This is about binders for the UPF0102 protein A2907_02815 from the Parcubacteria group (the stretch shown may be only one domain of it). The starting binder is a nanobody. Numbering simply runs along each chain as shown, so it won't match the usual antibody schemes.

Target sequence: MDNITTGKYGENLATEFLMKKGYRILERNFKKPWGELDIIAEHGSDIIFIEVKTQNKDNRFFIKPEENITPFKKKQLIKSAGGYLAFKRRLDNKWRIDVIAVELSVGGISDIRHIENAVTE
Starting binder: QVQLQESGGGLVQAGGSLRLSCAASGSIFSILLMGWYRQAPGKEREFVAAILDGAFTVYADSVKGRFTISRDNAKNTVYLQMNSLKPEDTAVYYCAVLMINQPGTVYWGQGTQVTVSS

Co-folded model of the target and the binder:
Amino acid sequence: MDNITTGKYGENLATEFLMKKGYRILERNFKKPWGELDIIAEHGSDIIFIEVKTQNKDNRFFIKPEENITPFKKKQLIKSAGGYLAFKRRLDNKWRIDVIAVELSVGGISDIRHIENAVTE
Amino acid sequence: QVQLQESGGGLVQAGGSLRLSCAASGSIFSILLMGWYRQAPGKEREFVAAILDGAFTVYADSVKGRFTISRDNAKNTVYLQMNSLKPEDTAVYYCAVLMINQPGTVYWGQGTQVTVSS
């Protein structure tokens, strides 16, 4: 499975995982000149922006997905989230940025972890 | 902490103009977005306008073409120029600010009254 197919598979798994936890999916692969977001969901009255990190367990350089988020990427996620809220006229909603880490192995899914409020400055 | 101070509200006749200001002070380093909401008596607070990072603006349909949002980053101040005011614009107007370094937190002003007489 190539890297593009692996990333799409991981995002689909994250979507299914969120739906089973009672999240409602608002959008996927939201892209604008000012930002991009993998999954945007609603849980209660909160808007949750989800960054999906997919990694093969067999990778020699395996690092926990949230540990791979650079300060630059964190700032870009926050800007993208703010842009979404303005674009959709929902600045008065509570919101957060989560990470879903998907680990894959030869036998399929090894692990899925949901790290709530994973991006702070 | 961040403090927001609104000004520029008042009583104006229909067709008139007002300019609202909201100055942010305190622990402000990186303001991502500034905007305005309003709340009329007996109604829920509704979005009016927002400005992101100096260039991207968004307006509610009811105010497009009449209201203009702008910001002065040096003064950490957002402005709302309100032209062609209508009685239905009567509301308390609230400033809102999002900070890059505090995701998920929205700072709100205390509000300024705008009253448009027919």
């Amino acid at each position: 499975m190539d890297n593009i197919t692996t990333g799409k598979y991981g995002e689909n798994l994250a979507t299914e995982f969120l739906m089973k936890k009672g999240y409602r999916i608002l959008e996927r692969n939201f892209k604008k000149p000012w930002g991009e977001l993998d999954i945007i969901a609603e849980h209660g009255s909160d808007i949750i922006f989800i960054e999906v990190k997919t990694q093969n367990k067999d990778n020699r350089f395996f690092i926990k997905p949230e540990e791979n988020i650079t300060p630059f990427k964190k700032k870009q996620l926050i800007k993208s989230a703010g842009g979404y809220l303005a674009f959709k006229r929902r600045l008065d909603n509570k919101w957060r940025i989560d990470v879903i880490a998907v680990e894959l192995s030869v036998g399929g899914i090894s692990d899925i972890r949901h790290i709530e409020n994973a991006v702070t400055e | 902490q961040v403090q927001l101070q609104e000004s520029g509200g008042g009583l104006v006749q229909a067709g008139g103009s007002l300019r609202l200001s909201c100055a942010a002070s305190g622990s402000i380093f990186s303001i991502l977005l500034m905007g305005w909401y309003r709340q009329a008596p007996g109604k829920e607070r509704e979005f009016v306008a927002a400005i992101l990072d100096g260039a991207f603006t968004v307006y509610a349909d009811s105010v497009k073409g009449r209201f203009t949002i702008s910001r002065d980053n040096a003064k950490n101040t957002v402005y709302l120029q309100m032209n062609s005011l209508k009685p239905e614009d009567t509301a308390v107007y609230y400033c809102a600010v999002l900070m890059i370094n505090q995701p998920g937190t929205v700072y709100w002003g205390q509000g300024t009254q705008v009253t448009v007489s027919s």

All the structures and binding effects below were computed by a model, not measured, so whether any of these nanobodies really binds is unknown.

**Mutant 1: p.Phe56Thr + p.Val58Ile**

Carrying p.Phe56Thr + p.Val58Ile, the binder was predicted to attach to the target more firmly than the starting design. Both positions are in CDR2. Phe56 had sat against the target's Phe87, and Val58 against its Ala86. In the new model the whole binder shifted: Thr56 lay against the target's Trp34 and hydrogen-bonded to Lys79, while Ile58 pressed on Trp34 and Gly83. Elsewhere, binder Ser30 picked up a hydrogen bond to Glu121. A small polar threonine plausibly suits a spot beside a lysine, but the two mutations came together, so neither gets sole credit. Both were carried forward in the new running best.

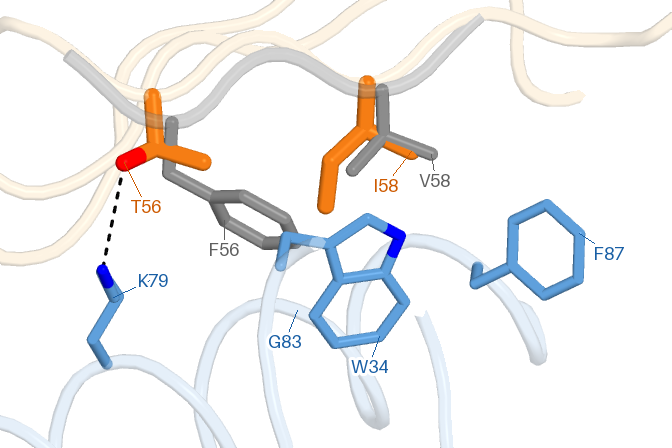
Close-up of p.Val58Ile and p.Phe56Thr with target residues Trp34, Lys79, Gly83 and Phe87, the old binder laid onto the new pose; old side chains are gray, new ones orange and the target's residues blue. Only one of the repeated predictions is pictured each time, with dashes for its possible hydrogen bonds; the text goes by what most predictions agree on, which may be fewer bonds.

**Mutant 2: p.Pro103Leu**

The predicted outcome of p.Pro103Leu was a loss of binding to the target. Pro103 is in CDR3, where it rested against the target's Trp95. Leu103 made only glancing contact with Trp95 and Lys94. Binder Trp108 gained a hydrogen bond to the target's Asp92, which evidently didn't make up for it. My inference is that a greasy leucine without a proper packing partner is a poor thing to leave at this edge. The running best kept Pro103.

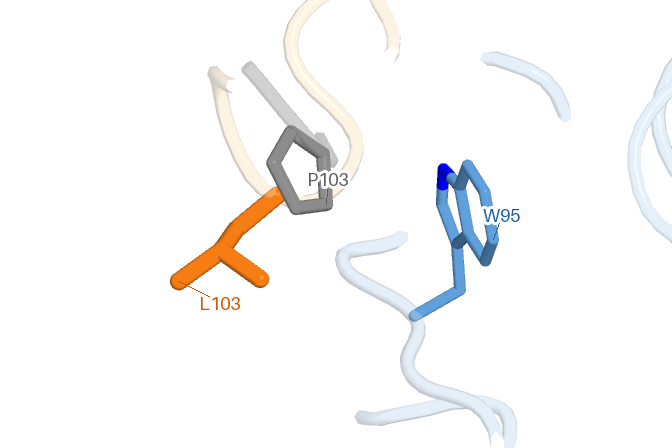
Close-up of p.Pro103Leu with target residue Trp95.

**Mutant 3: p.Ser30Thr + p.Asn101Ser**

In the p.Ser30Thr + p.Asn101Ser variant, the bond with the target was predicted to be about as strong as in the running best. Ser30 (CDR1) had hydrogen-bonded to the target's Glu121, and Asn101 (CDR3) only brushed the same residue. After the change, Thr30 and Ser101 both merely brushed Glu121, and binder Leu98 lost its packing on the target's Leu91. Since losing the hydrogen bond made no clear difference, it was probably worth little. Neither mutation was kept.

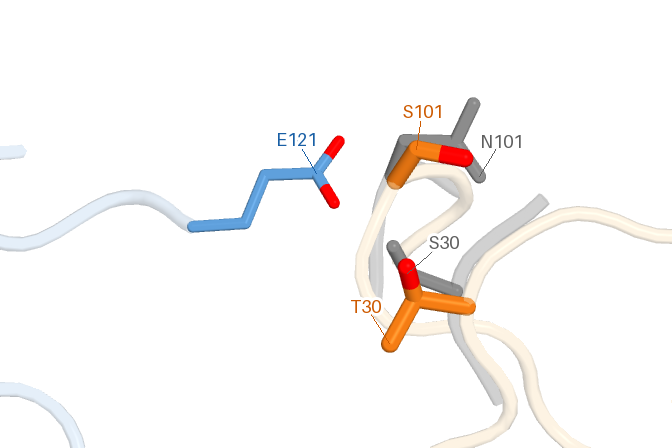
Close-up of p.Ser30Thr and p.Asn101Ser with target residue Glu121.

**Mutant 4: p.Asn101Arg**

Carrying p.Asn101Arg, the binder was predicted to attach to the target with about equal firmness. This put a positive charge in CDR3 where Asn101 had only light contact with the target's Glu121. Arg101 formed a salt bridge with that glutamate, and binder Trp108 gained a hydrogen bond to Asp92. On paper that looks like an improvement. A likely reason it wasn't is that charged groups must give up water to pair, which can cancel the benefit. Asn101 stayed in the running best.

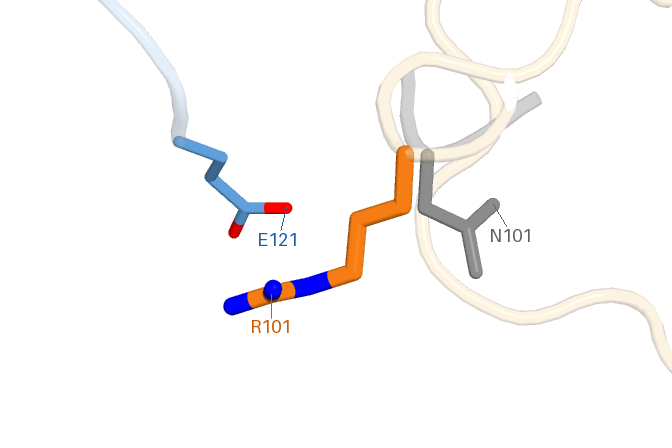
Close-up of p.Asn101Arg with target residue Glu121.

**Mutant 5: p.Leu52Ile + p.Pro103Gly**

The predicted outcome of p.Leu52Ile + p.Pro103Gly was no real change in binding to the target. In CDR2, Leu52 had covered the target's Lys79, Gly82 and Gly83, whereas Ile52 kept only Lys79. In CDR3, Pro103 gave up its packing on Trp95, but Gly103 formed a hydrogen bond, backbone to backbone, with that same tryptophan. Gains and losses may have balanced, though the pair doesn't show what either mutation did alone. The running best was unchanged.

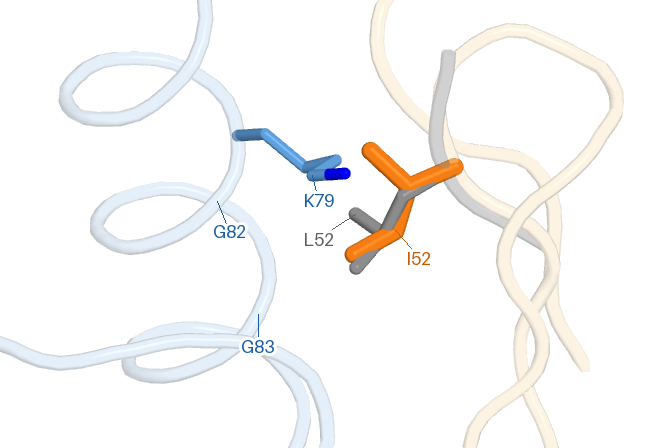
Close-up of p.Leu52Ile with target residues Lys79, Gly82 and Gly83.

**Mutant 6: p.Leu33Ala**

In the p.Leu33Ala variant, the bond with the target was predicted to be weaker than in the running best. Leu33, in CDR1, had packed against the target's Ala86, and Ala33 had no lasting contact with the target at all. The binder also lost the Ser30 hydrogen bond to Glu121, the contact of Leu52 with Gly82 and that of Val106 with Asp92. Leu98 did gain packing on Leu85. The simplest inference is that alanine was too short to fill the space leucine had occupied. Leu33 stayed.

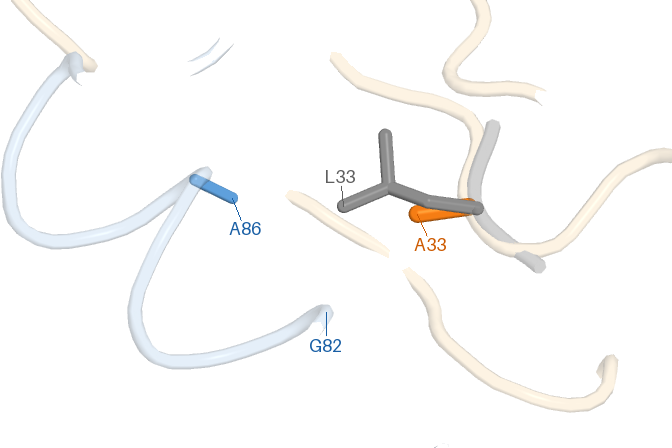
Close-up of p.Leu33Ala with target residues Gly82 and Ala86.

**Mutant 7: p.Leu32Thr + p.Thr56Leu**

Carrying p.Leu32Thr + p.Thr56Leu, the binder was predicted to attach to the target far less firmly. Leu32, in CDR1, had been buried against the target's Ile78, Gly82 and Trp95. Thr56, in CDR2, had packed on Trp34 and hydrogen-bonded to Lys79. The model couldn't settle on a reliable arrangement for the mutant, so there are no new contacts to read. Swapping a greasy residue for a polar one against Ile78 and Trp95 may have hurt, but the pair doesn't separate that from the change at 56. Both mutations were dropped.

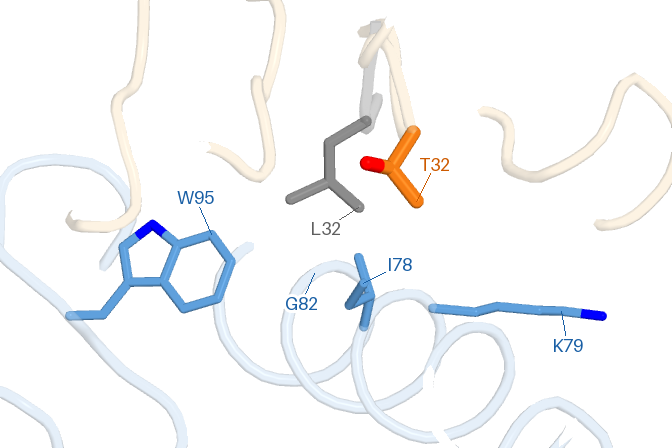
Close-up of p.Leu32Thr with target residues Ile78, Lys79, Gly82 and Trp95.

**Mutant 8: p.Ser30Asn + p.Leu52Ile**

The predicted outcome of p.Ser30Asn + p.Leu52Ile was a loss of binding to the target. Asn30 lost the CDR1 hydrogen bond to Glu121 and made no stable contact in its place. Ile52 in CDR2 held on to the target's Lys79 but not to Gly82 or Gly83. Contacts from binder Leu33 to Ala86, Leu98 to Leu91 and Val106 to Asp92 went too. That broad loss of contact, with nothing gained, probably explains the drop, but not which mutation caused it. The running best kept Ser30 and Leu52.

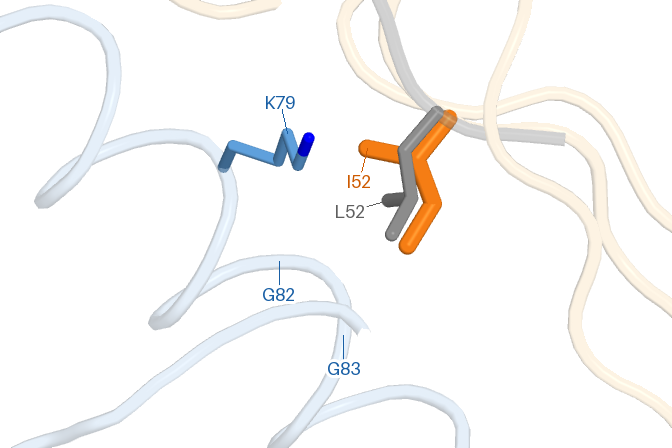
Close-up of p.Leu52Ile with target residues Lys79, Gly82 and Gly83.

**Mutant 9: p.Leu52Lys**

In the p.Leu52Lys variant, the bond with the target was predicted to be far weaker than in the running best. This was a single mutation, so the effect belongs to position 52. Leu52 had packed on Lys79, Gly82 and Gly83 of the target. With Lys52 the model found no dependable way to dock the binder, so the new contacts are unknown. A plausible reason is charge: a second lysine was being pushed towards the target's own Lys79. Leu52 stayed.

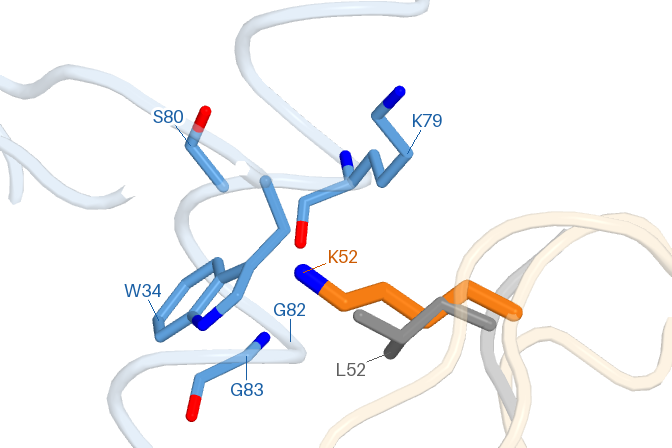
Close-up of p.Leu52Lys with target residues Trp34, Lys79, Ser80, Gly82 and Gly83, the variant laid onto the earlier design's pose.

**Mutant 10: p.Leu52Gln + p.Thr56Tyr**

Carrying p.Leu52Gln + p.Thr56Tyr, the binder was predicted to attach to the target far less firmly. Both sit in CDR2. The mutations replaced the leucine covering Lys79, Gly82 and Gly83, and the threonine that packed on Trp34 and hydrogen-bonded to Lys79. Again the model gave no trustworthy placement, so the contacts can't say what went wrong. Gln52 is polar where a greasy side chain had been, and Tyr56 is much bulkier than threonine. Either could be to blame. Neither was carried forward.

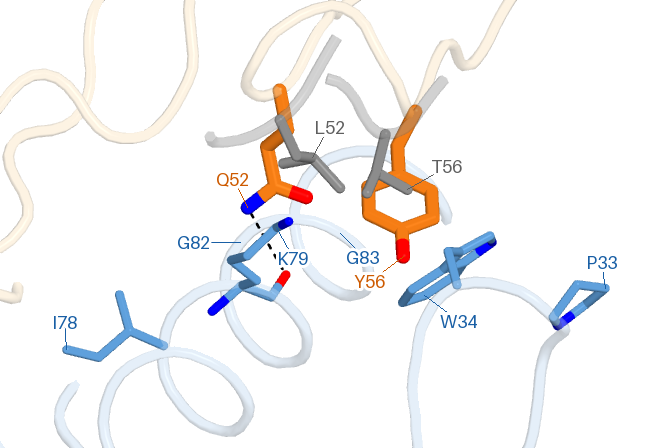
Close-up of p.Leu52Gln and p.Thr56Tyr with target residues Pro33, Trp34, Ile78, Lys79, Gly82 and Gly83.

**Mutant 11: p.Val106Ala**

The predicted outcome of p.Val106Ala was a gain in binding to the target. Val106, in CDR3, had packed on the target's Leu91 and Asp92, while Ala106 kept only Leu91. Around it, binder Leu33 swapped Ala86 for Gly82 and Leu91, Tyr37 gained packing on Arg89, and Leu98 let go of Leu91. The smaller side chain may have let neighbouring residues settle better, though the contact list alone doesn't prove that. p.Val106Ala joined the running best, alongside Thr56 and Ile58.

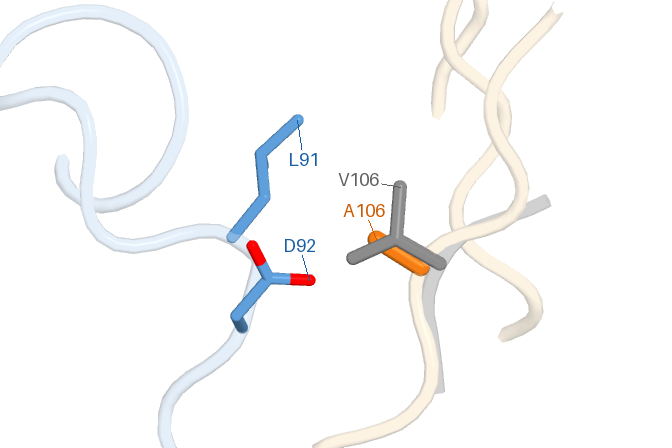
Close-up of p.Val106Ala with target residues Leu91 and Asp92.

**Mutant 12: p.Leu52Arg + p.Ala106Ile**

In the p.Leu52Arg + p.Ala106Ile variant, the bond with the target was predicted to be far weaker than in the running best. Leu52 (CDR2) had been covering Lys79, Gly82 and Gly83, and Ala106 (CDR3) had been against Leu91. The model offered no reliable pose for the mutant. Arg52 would bring positive charge towards the target's Lys79, a reasonable suspect, but Ile106 also added bulk and the two weren't tested apart. The running best kept Leu52 and Ala106.

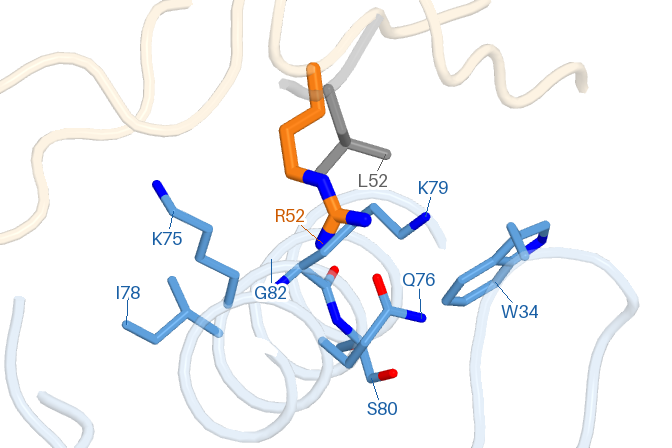
Close-up of p.Leu52Arg with target residues Trp34, Lys75, Gln76, Ile78, Lys79, Ser80 and Gly82, the variant laid onto the earlier design's pose.

**Mutant 13: p.Gly104Leu**

Carrying p.Gly104Leu, the binder was predicted to attach to the target less firmly. Gly104, in CDR3, had been paired with the target's Asn93 through a backbone-to-backbone hydrogen bond. Leu104 lost that and only skimmed Asn93 and Trp95. Its neighbour Pro103 moved from Trp95 to Lys94, although Leu33 regained Ala86 and Ile58 reached Phe87. A large greasy side chain probably has little to gain beside a polar asparagine. Gly104 stayed.

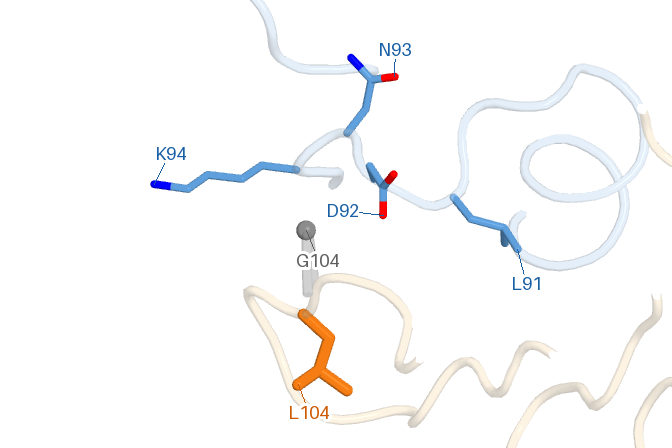
Close-up of p.Gly104Leu with target residues Leu91, Asp92, Asn93 and Lys94.

**Mutant 14: p.Ile100Leu + p.Pro103Glu**

The predicted outcome of p.Ile100Leu + p.Pro103Glu was no real change in binding to the target. Both are CDR3 positions. Leu100 packed on the target's Glu121 just as Ile100 had. Glu103 gave up Trp95 and only lightly met Lys94, despite the opposite charges. Binder Gln102 moved onto Trp95 and Leu98 onto Leu91, while Gly104 lost its backbone pairing with Asn93 and Ser30 its hydrogen bond to Glu121. The gains and losses may simply have cancelled. Neither mutation was adopted.

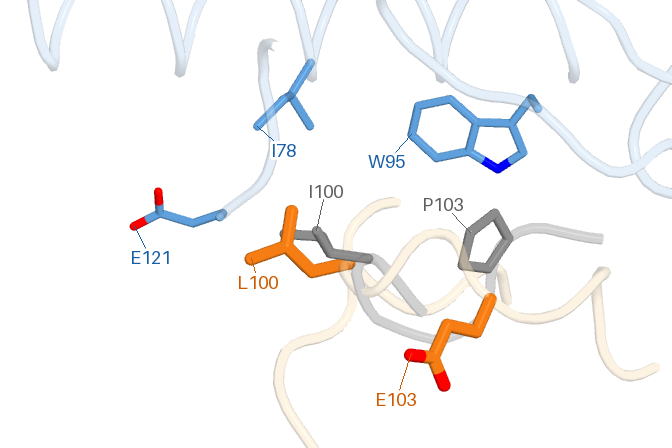
Close-up of p.Ile100Leu and p.Pro103Glu with target residues Ile78, Trp95 and Glu121.

**Mutant 15: p.Pro103Gly + p.Gly104Thr**

In the p.Pro103Gly + p.Gly104Thr variant, the bond with the target was predicted to be stronger than in the running best. Within CDR3, the backbone pairing moved along by one residue: Gly103 now hydrogen-bonded to the backbone of the target's Trp95, while Thr104 lost the pairing with Asn93 and touched Asn93, Lys94 and Trp95 only lightly. Gln102 packed on Trp95, and Leu98 on Leu91. Ser30 lost its hydrogen bond to Glu121. Glycine's flexibility may have helped the loop adopt this pairing, but the credit belongs to the pair. Both mutations went into the running best.

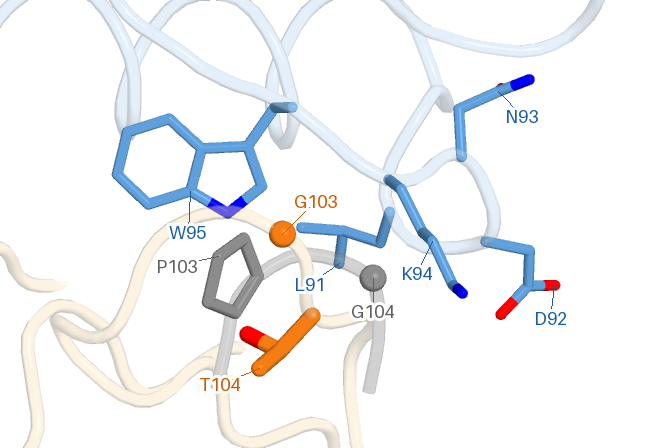
Close-up of p.Gly104Thr and p.Pro103Gly with target residues Leu91, Asp92, Asn93, Lys94 and Trp95.

**Mutant 16: p.Asp53Glu + p.Ala106Ile**

Carrying p.Asp53Glu + p.Ala106Ile, the binder was predicted to attach to the target far less firmly. Asp53, in CDR2, had no stable contact with the target, and glutamate keeps its charge. Ala106, in CDR3, packed on Leu91 and paired with it backbone to backbone. No believable pose came out for the mutant. Isoleucine's extra bulk at that close contact is a possible cause, but the pair leaves the question open. Asp53 and Ala106 were retained.

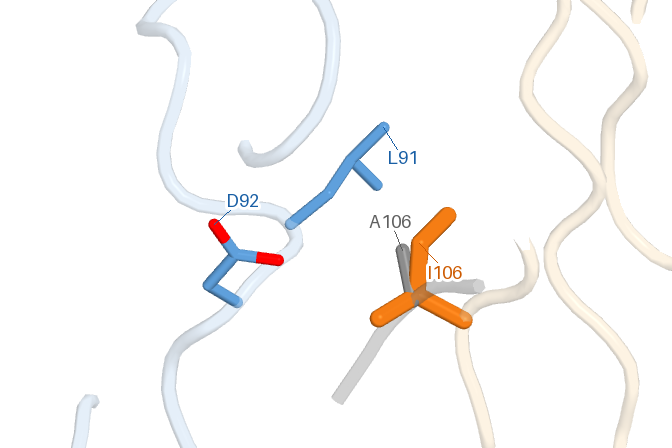
Close-up of p.Ala106Ile with target residues Leu91 and Asp92.

**Mutant 17: p.Ala50Lys**

The predicted outcome of p.Ala50Lys was a large loss of binding to the target. Ala50, in CDR2, had only light contact with the target's Ala86. The model couldn't place the lysine variant with any certainty, so its contacts are unknown. As a lone mutation, it does pin the effect on position 50. A long, charged side chain probably doesn't fit where a tiny one faced an alanine. Ala50 stayed.

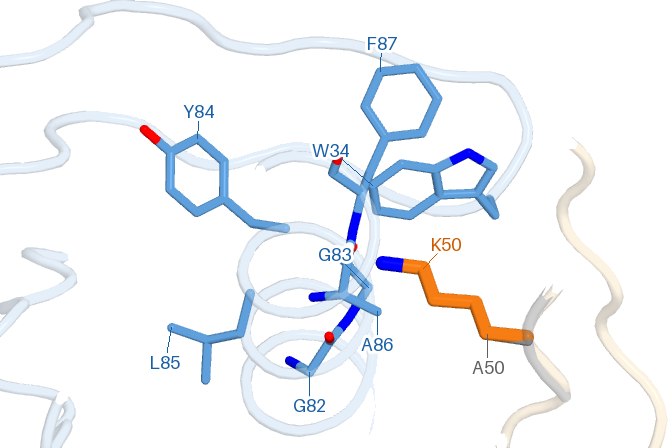
Close-up of p.Ala50Lys with target residues Trp34, Gly82, Gly83, Tyr84, Leu85, Ala86 and Phe87, the variant laid onto the earlier design's pose.

**The overall best**

The best design was the one from mutant 15, carrying p.Phe56Thr + p.Val58Ile + p.Pro103Gly + p.Gly104Thr + p.Val106Ala. It was predicted to bind far more firmly than the starting nanobody.

Final binder: QVQLQESGGGLVQAGGSLRLSCAASGSIFSILLMGWYRQAPGKEREFVAAILDGATTIYADSVKGRFTISRDNAKNTVYLQMNSLKPEDTAVYYCAVLMINQGTTAYWGQGTQVTVSS

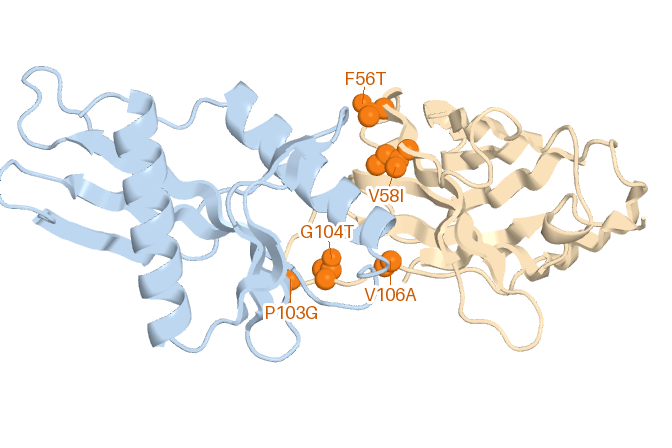
The whole final complex, with the target in pale blue, the binder in pale orange and the side chains that differ from the start as orange spheres.

**What this target wants from a binder**

The predictions favor a greasy patch from CDR1 and CDR2 against the target's Ile78 to Phe87 stretch. Leu33 should stay large, since alanine weakened it. Leu32 looks similar, though threonine was only tried there alongside another change. At 52, keep leucine: lysine alone was ruinous, arginine and glutamine failed in pairs, and isoleucine was at best neutral in company. Keep position 50 small and uncharged. Thr56 and Ile58 are a good pair, but their shares are unknown.

CDR3 wants close backbone contact with the strand and loop around Leu91 to Trp95. Alanine at 106 was favored over valine, and isoleucine failed there in both pairs. Gly103 with Thr104 worked together, while leucine at either position, tested before that pair was in place, cost binding. Gln102 deserves care too: in the final model it packed on Trp95, Arg96 and Ile97 and its side chain hydrogen-bonded to the backbone of Ile97 and Val119, though it was never mutated.

Framework residues also contributed in the final model: Tyr37 hydrogen-bonded to the backbone of Ala86, Glu44 formed a salt bridge with Arg89, and Trp108 hydrogen-bonded to Asp92. These weren't tested either, so I'd leave them alone.

Around Glu121, expect little. Position 101 tolerated arginine, and even a new salt bridge there brought no predicted gain. Overall, the predictions favor snug, greasy contacts and backbone pairing, and warn against putting positive charge or extra bulk into the tight spots.